# Mutations in a minibinder directed at a YbaK domain protein

The target was the YbaK/aminoacyl-tRNA synthetase-associated domain-containing protein from Dysgonomonas.

Target sequence: MLTLNQLDELLHKSACDYEIIRHNEPILKTEDADKYFDSSKAAPAFIIKTENGFVALIVSAQNGKIDFKKTGSNIGFATFRLADRLDVKRATGYETGSVPLIGHNLPCFIDKKLLDFDYVYGGTGDSLHTLKINPENIVSLLDGKTVEISKKEVV

Starting binder sequence: GPAFTFGDTLNIIQFYGQDYLDSDDLSDRLEAAVDAVAEKYKGIPNSGDEAYDEAKAAAKEVVAEFEAEQ

Backbone model:
Amino acid sequence: MLTLNQLDELLHKSACDYEIIRHNEPILKTEDADKYFDSSKAAPAFIIKTENGFVALIVSAQNGKIDFKKTGSNIGFATFRLADRLDVKRATGYETGSVPLIGHNLPCFIDKKLLDFDYVYGGTGDSLHTLKINPENIVSLLDGKTVEISKKEVV
Amino acid sequence: GPAFTFGDTLNIIQFYGQDYLDSDDLSDRLEAAVDAVAEKYKGIPNSGDEAYDEAKAAAKEVVAEFEAEQ
Repeated sequence: MLTLNQLDELLHKSACDYEIIRHNEPILKTEDADKYFDSSKAAPAFIIKTENGFVALIVSAQNGKIDFKKTGSNIGFATFRLADRLDVKRATGYETGSVPLIGHNLPCFIDKKLLDFDYVYGGTGDSLHTLKINPENIVSLLDGKTVEISKKEVV
Repeated sequence: GPAFTFGDTLNIIQFYGQDYLDSDDLSDRLEAAVDAVAEKYKGIPNSGDEAYDEAKAAAKEVVAEFEAEQ
């Protein structure tokens, strides 16, 4: 687990292209996020339960409904499903709504779609702060594997 | 205390819908129920745990109703 100050120090020392954005209030919904940043570039981090333990999956918010089973199958996992709140807390120390892009300390898979953006916006571990960061920095820092996300088509 | 956030909304909707991905009906009902809870707690400080518990309960009820209809 990283404090906000530890996260900032890590990103600075790693020469990341980033900004930690402070809000006056927590962001509850996508349309509320548009007051502070381009929500189409939001990058939620999911904690996934696999047959080999927990992993992090960082995806583009543009995916809509995600087919976690098919995504996991394409990566080579037989079990690939969202962890519940208690498992997330046990595996990372964070609440489900506060899982940061950096600091979860898990094996990490990153939606290749995120690399189409100059910056993405995700969690810091703190509900009043958003991390704006170049997605290449996420891949580098986490030694993450880029993957294609399987999603349910919007009808 | 912690706040109820976009990440909580998304996690609850995806968690309770992940076994029924082919049902747009369940997905729509989950989203509506969880979003209503998020709106109820909008701007209320230190309400994150209460909002999460309420959203989880609403999502569980939606799933239980959906399953009973099958």

Every structure described here, and every gain, loss or lack of change, was computed rather than measured.

Mutant 1. The predictions suggested that p.Phe6Asp left affinity about where it was. In the binder's first helix, Phe6 had rested against target Ile27, Lys29 and Thr30. Aspartate gave up Thr30 but kept the main-chain hydrogen bond to target Ile27 and added one to Leu28, perhaps offsetting the loss of the ring. The starting sequence remained the working design.

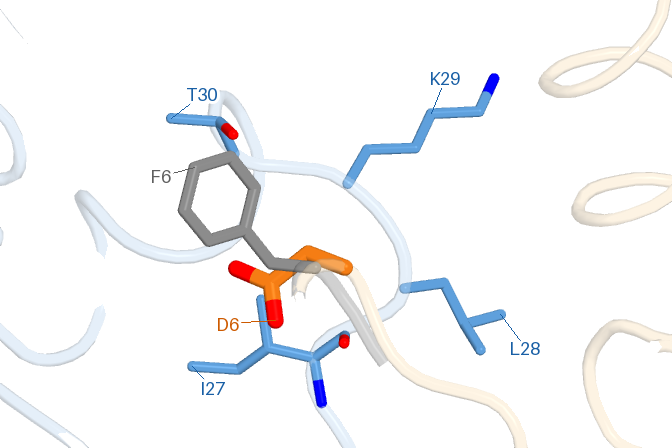
The p.Phe6Asp site beside target Ile27 to Thr30, with the old side chain in gray, the new one in orange and target residues in blue. Dashes in these pictures mark polar contacts in a single prediction; some don't hold up in repeat predictions, and the text doesn't count them.

Mutant 2. The pair p.Asn11Phe/p.Gln14Tyr rendered the binder less potent in predicted binding. Both original first-helix amides had touched target Phe46, and binder Gln14 had hydrogen-bonded to the backbone of target Gly64. The mutant could not be placed reliably, so crowding by the rings was only a possible cause, and neither mutation could be blamed alone.

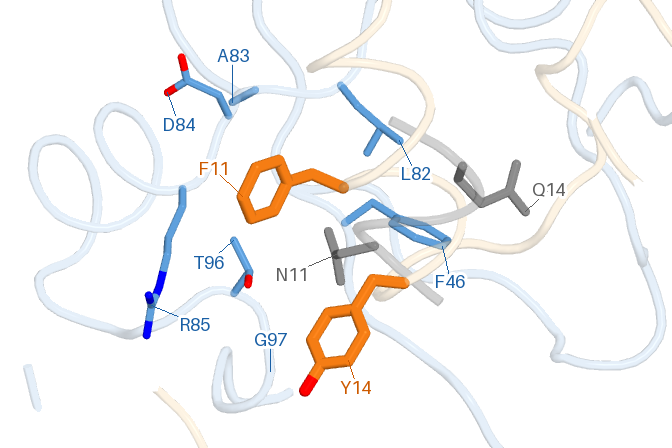
The p.Asn11Phe/p.Gln14Tyr mutant laid onto the earlier pose, near target Phe46, Leu82 and Thr96.

Mutant 3. In the loop after the first helix, p.Leu21Pro strongly favored modelled binding. Like leucine, proline lay against target Asp67 and made a backbone hydrogen bond to target Lys65. Elsewhere, binder Asp24 gained a salt bridge to target Lys152, while some contacts near the binder's N-terminus lapsed. Proline restricts the backbone and may have held the loop in a suitable shape. This became the working design.

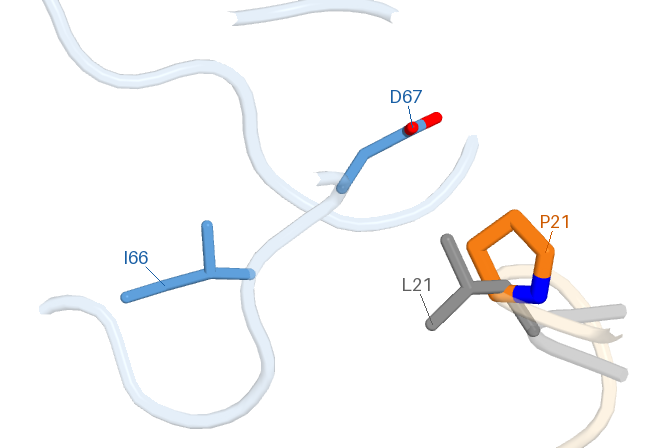
The p.Leu21Pro site with target Ile66 and Asp67.

Mutant 4. For p.Gln18Thr, the computed binding outlook was strongly negative. From the end of the first helix, Gln18 had leaned on target Arg81 and hydrogen-bonded to the backbone of Leu82. No dependable pose emerged for the mutant; the shorter, branched threonine plausibly could not span that distance.

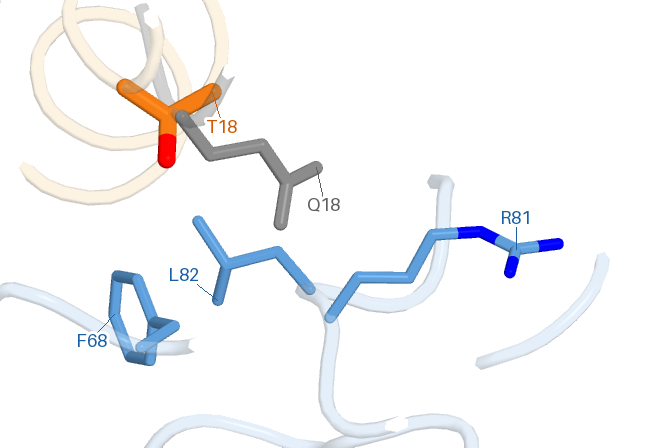
The p.Gln18Thr site with target Phe68, Arg81 and Leu82.

Mutant 5. Carrying p.Asp19Asn/p.Tyr52Ile, the binder was expected to bind far more weakly than the working design. Its loop residue Asp19 had formed a salt bridge with target Arg81, whereas the similarly sized but neutral asparagine found no lasting partner. In the third helix, isoleucine kept tyrosine's contact with target Arg85. The lost charge seemed the likelier cause, although neither mutation was tested alone.

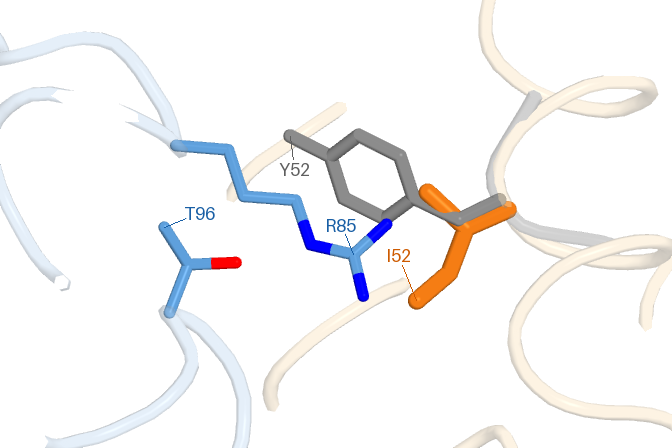
The p.Tyr52Ile site with target Arg85 and Thr96.

Mutant 6. It appeared from the models that p.Asp19Leu left affinity far lower. Leucine could not pair with target Arg81, and the binder's neighboring Gln18 also lost its hold on target Arg81 and Leu82. The salt bridge may therefore have steadied this whole stretch.

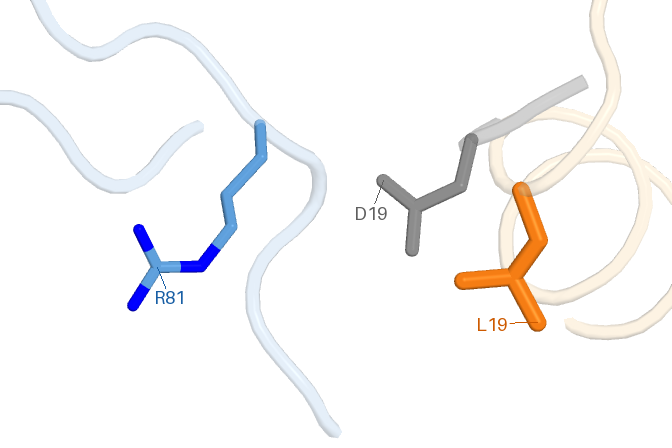
The p.Asp19Leu site with target Arg81.

Mutant 7. Together, p.Asp19Gln/p.Glu39Trp made the binder far less potent in computed binding. Each removed a carboxylate from a salt bridge: binder Asp19 had paired with target Arg81, and Glu39, in the second helix, with target Lys29. The resulting pose was uncertain, and the share of each mutation unknown.

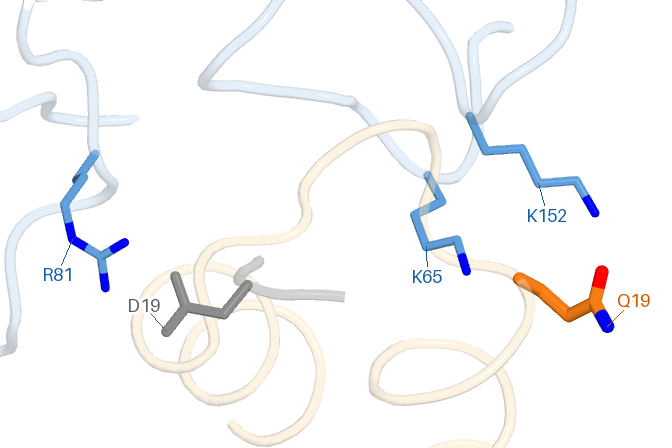
The p.Asp19Gln site, with the mutant laid onto the earlier pose, near target Lys65, Arg81 and Lys152.

Mutant 8. Within the first helix, p.Asn11Lys strongly disfavored predicted binding. Asparagine had fitted against target Phe46 and Thr96, hydrogen-bonding to the latter's backbone. The lysine mutant yielded no trustworthy arrangement, perhaps because an ammonium group on a long chain was a poor substitute for the planar amide.

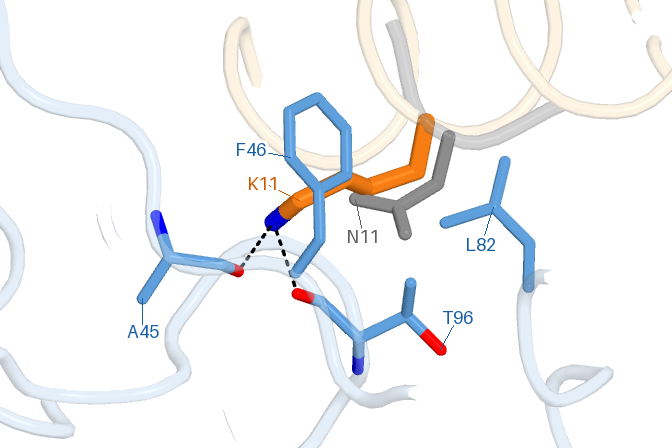
The p.Asn11Lys site with target Ala45, Phe46, Leu82 and Thr96.

Mutant 9. For p.Lys42Arg, the modelled binding outlook was positive. In the working design, this lysine in the loop after the second helix had touched only target Leu28. Arginine kept that contact and formed a salt bridge with target Asp32, while binder Ala38 also settled against Leu28. The broad guanidinium group's pairing apparently outweighed its nearness to the like charge of target Lys29. The mutation was carried forward.

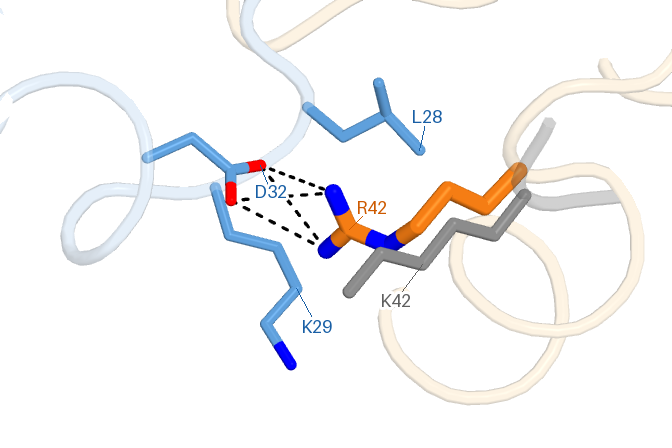
The p.Lys42Arg site with target Leu28, Lys29 and Asp32.

Mutant 10. With p.Asp19Trp, the binder was predicted to be far weaker than the working design. The indole made no stable contact in place of the bridge to target Arg81, and binder Phe15 and Gln18 lost packing nearby. Bulk seemed unable to stand in for charge.

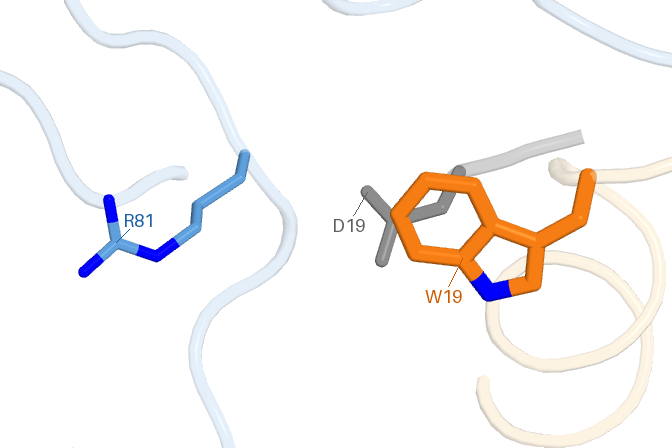
The p.Asp19Trp site with target Arg81.

Mutant 11. The calculations indicated that p.Phe15His/p.Tyr52Gln lowered affinity. Phe15, in the first helix, had covered target Leu82, Ala83 and Asp84; the smaller, more polar histidine missed Ala83. Binder Gln52 still met target Arg85. Reduced aromatic surface at either position could have been responsible.

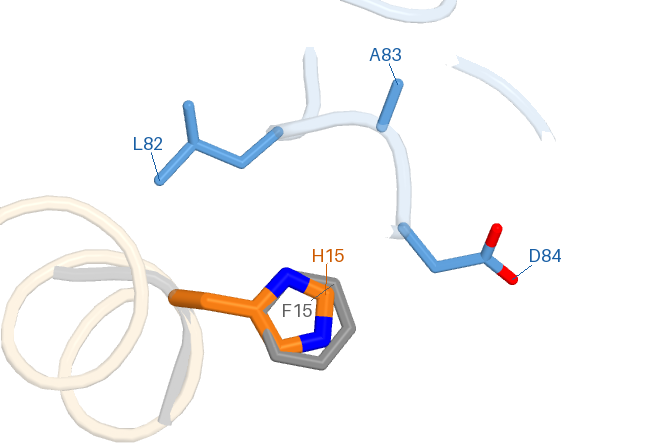
The p.Phe15His site with target Leu82, Ala83 and Asp84.

Mutant 12. The pair p.Phe6Trp/p.Lys56Glu rendered the binder more potent in predicted binding. Tryptophan preserved the contacts with target Ile27, Leu28 and Lys29 and extended to Thr30, Ala33, Phe37 and Ala42, a largely nonpolar patch suited to an indole. Position 56, in the third helix, had no persistent target contact before or after, though nearby binder Asp53 gained a salt bridge to target Arg85. The wider packing offered a likely explanation, but an indirect contribution from Glu56 could not be excluded. Both entered the working design.

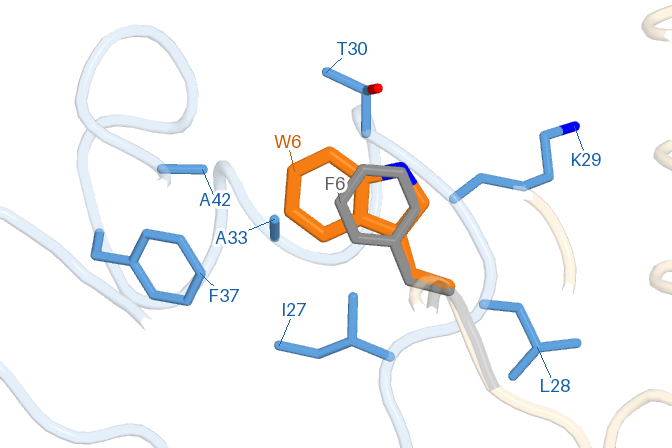
The p.Phe6Trp site with target residues including Ile27, Ala33, Phe37 and Ala42.

Mutant 13. Within the binding region, p.Asn11Arg had a roughly neutral influence on computed binding. Arginine exchanged the hydrogen bond to the target backbone at Thr96 for one at Ala83, and packing on Phe46 for Asp84. This alternative foothold may explain why it was tolerated where lysine, in an earlier working design, was not. It was not retained.

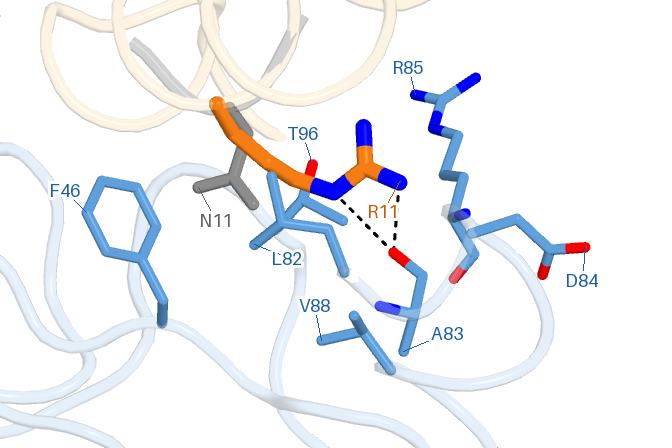
The p.Asn11Arg site with target residues including Phe46, Ala83, Asp84 and Thr96.

Mutant 14. For p.Gln18Lys/p.Ser27Asn, the predicted binding outlook was strongly negative. Lysine lost glutamine's contacts with target Arg81 and Leu82, possibly repelled by the arginine. In the second helix, Asn27 lay against target Lys65, which serine had only grazed. Together with mutant 4, this pointed to binder position 18 as the probable cause.

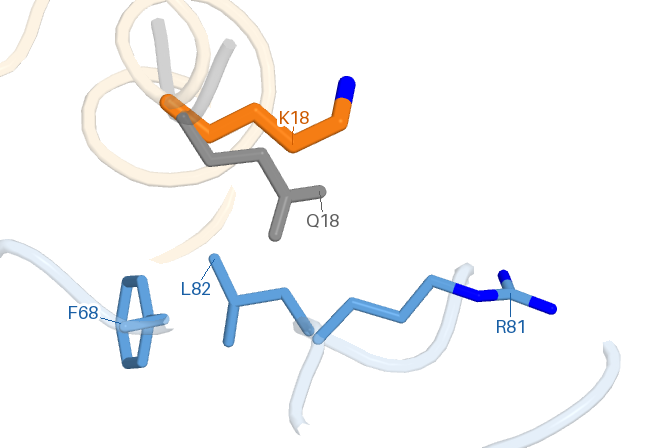
The p.Gln18Lys site with target Phe68, Arg81 and Leu82.

Mutant 15. Carrying p.Ala3Leu, the binder was expected to bind much like the working design. This N-terminal loop residue moved from target Pro26 to Leu128, and binder Thr5 gained packing while Trp6, Asp8 and Leu10 each gave up some contact. The changes seemed to cancel, and the mutation was not kept.

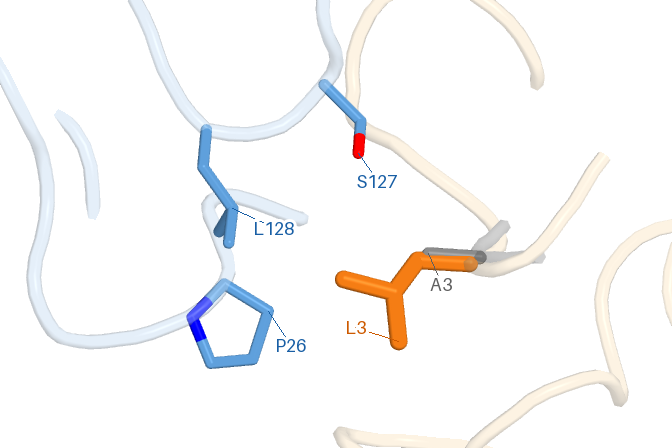
The p.Ala3Leu site with target Pro26, Ser127 and Leu128.

Mutant 16. In the models, p.Asn11Gln/p.Ser27Thr seemed to leave affinity essentially unchanged. Like arginine, glutamine reached the backbone of target Ala83 while staying against Thr96, but left Phe46. Binder Thr27 added packing and a hydrogen bond to target Lys65, without evident net benefit. The working design stood.

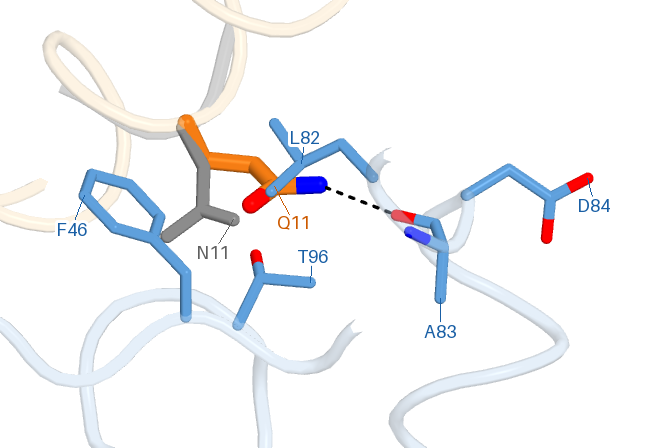
The p.Asn11Gln site with target residues including Phe46, Ala83 and Thr96.

Mutant 17. The pair p.Thr9Leu/p.Ser23Asp made the binder neither clearly more nor less potent in predicted binding. Position 9, in the first helix, still only brushed the target around Leu28. Loop position 23 bonded to target Lys65 through its backbone, which either residue could supply. Neither side chain appeared to bear much load, and neither mutation was adopted.

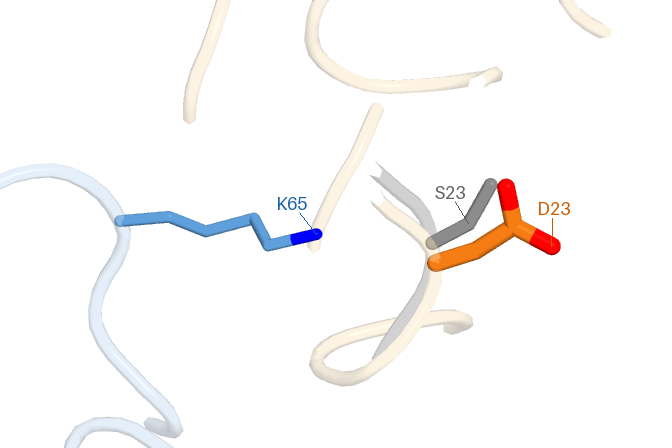
The p.Ser23Asp site with target Lys65.

The best design overall was mutant 12, which carried p.Phe6Trp/p.Leu21Pro/p.Lys42Arg/p.Lys56Glu and was predicted to bind far better than the start, with a confidently modelled interface.

Final binder sequence: GPAFTWGDTLNIIQFYGQDYPDSDDLSDRLEAAVDAVAEKYRGIPNSGDEAYDEAEAAAKEVVAEFEAEQ

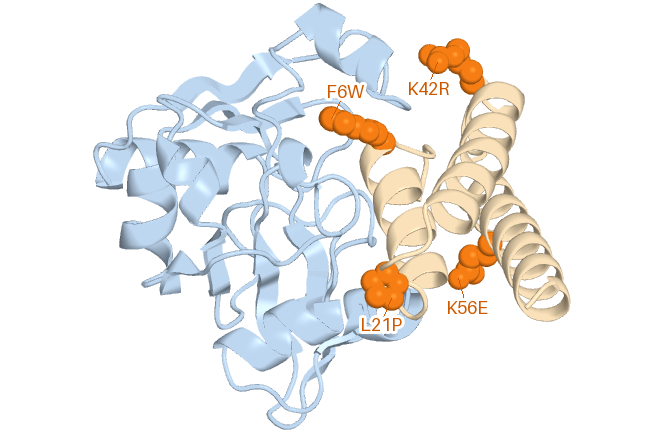
The whole final complex, with the target in pale blue, the binder in pale orange and side chains that differ from the start as orange spheres.

The predictions most clearly favored a binder that engaged target Arg81 and Leu82 through an acidic Asp19 and the long, neutral amide of Gln18. They also favored proline at binder position 21, beside target Asp67, and arginine at 42, within reach of target Asp32. On the evidence of paired mutations only, they preferred tryptophan at binder position 6, accompanied by Glu56, and retention of the aromatic Phe15 and Tyr52. Binder position 11 accepted asparagine, glutamine or arginine, each able to hydrogen-bond to the target backbone, while the changes tried at 3, 9 and 23 mattered little. The changes to avoid, by these predictions, were removing the charge at binder position 19, replacing Gln18, placing lysine at 11, and introducing aromatic rings at 11 and 14 together.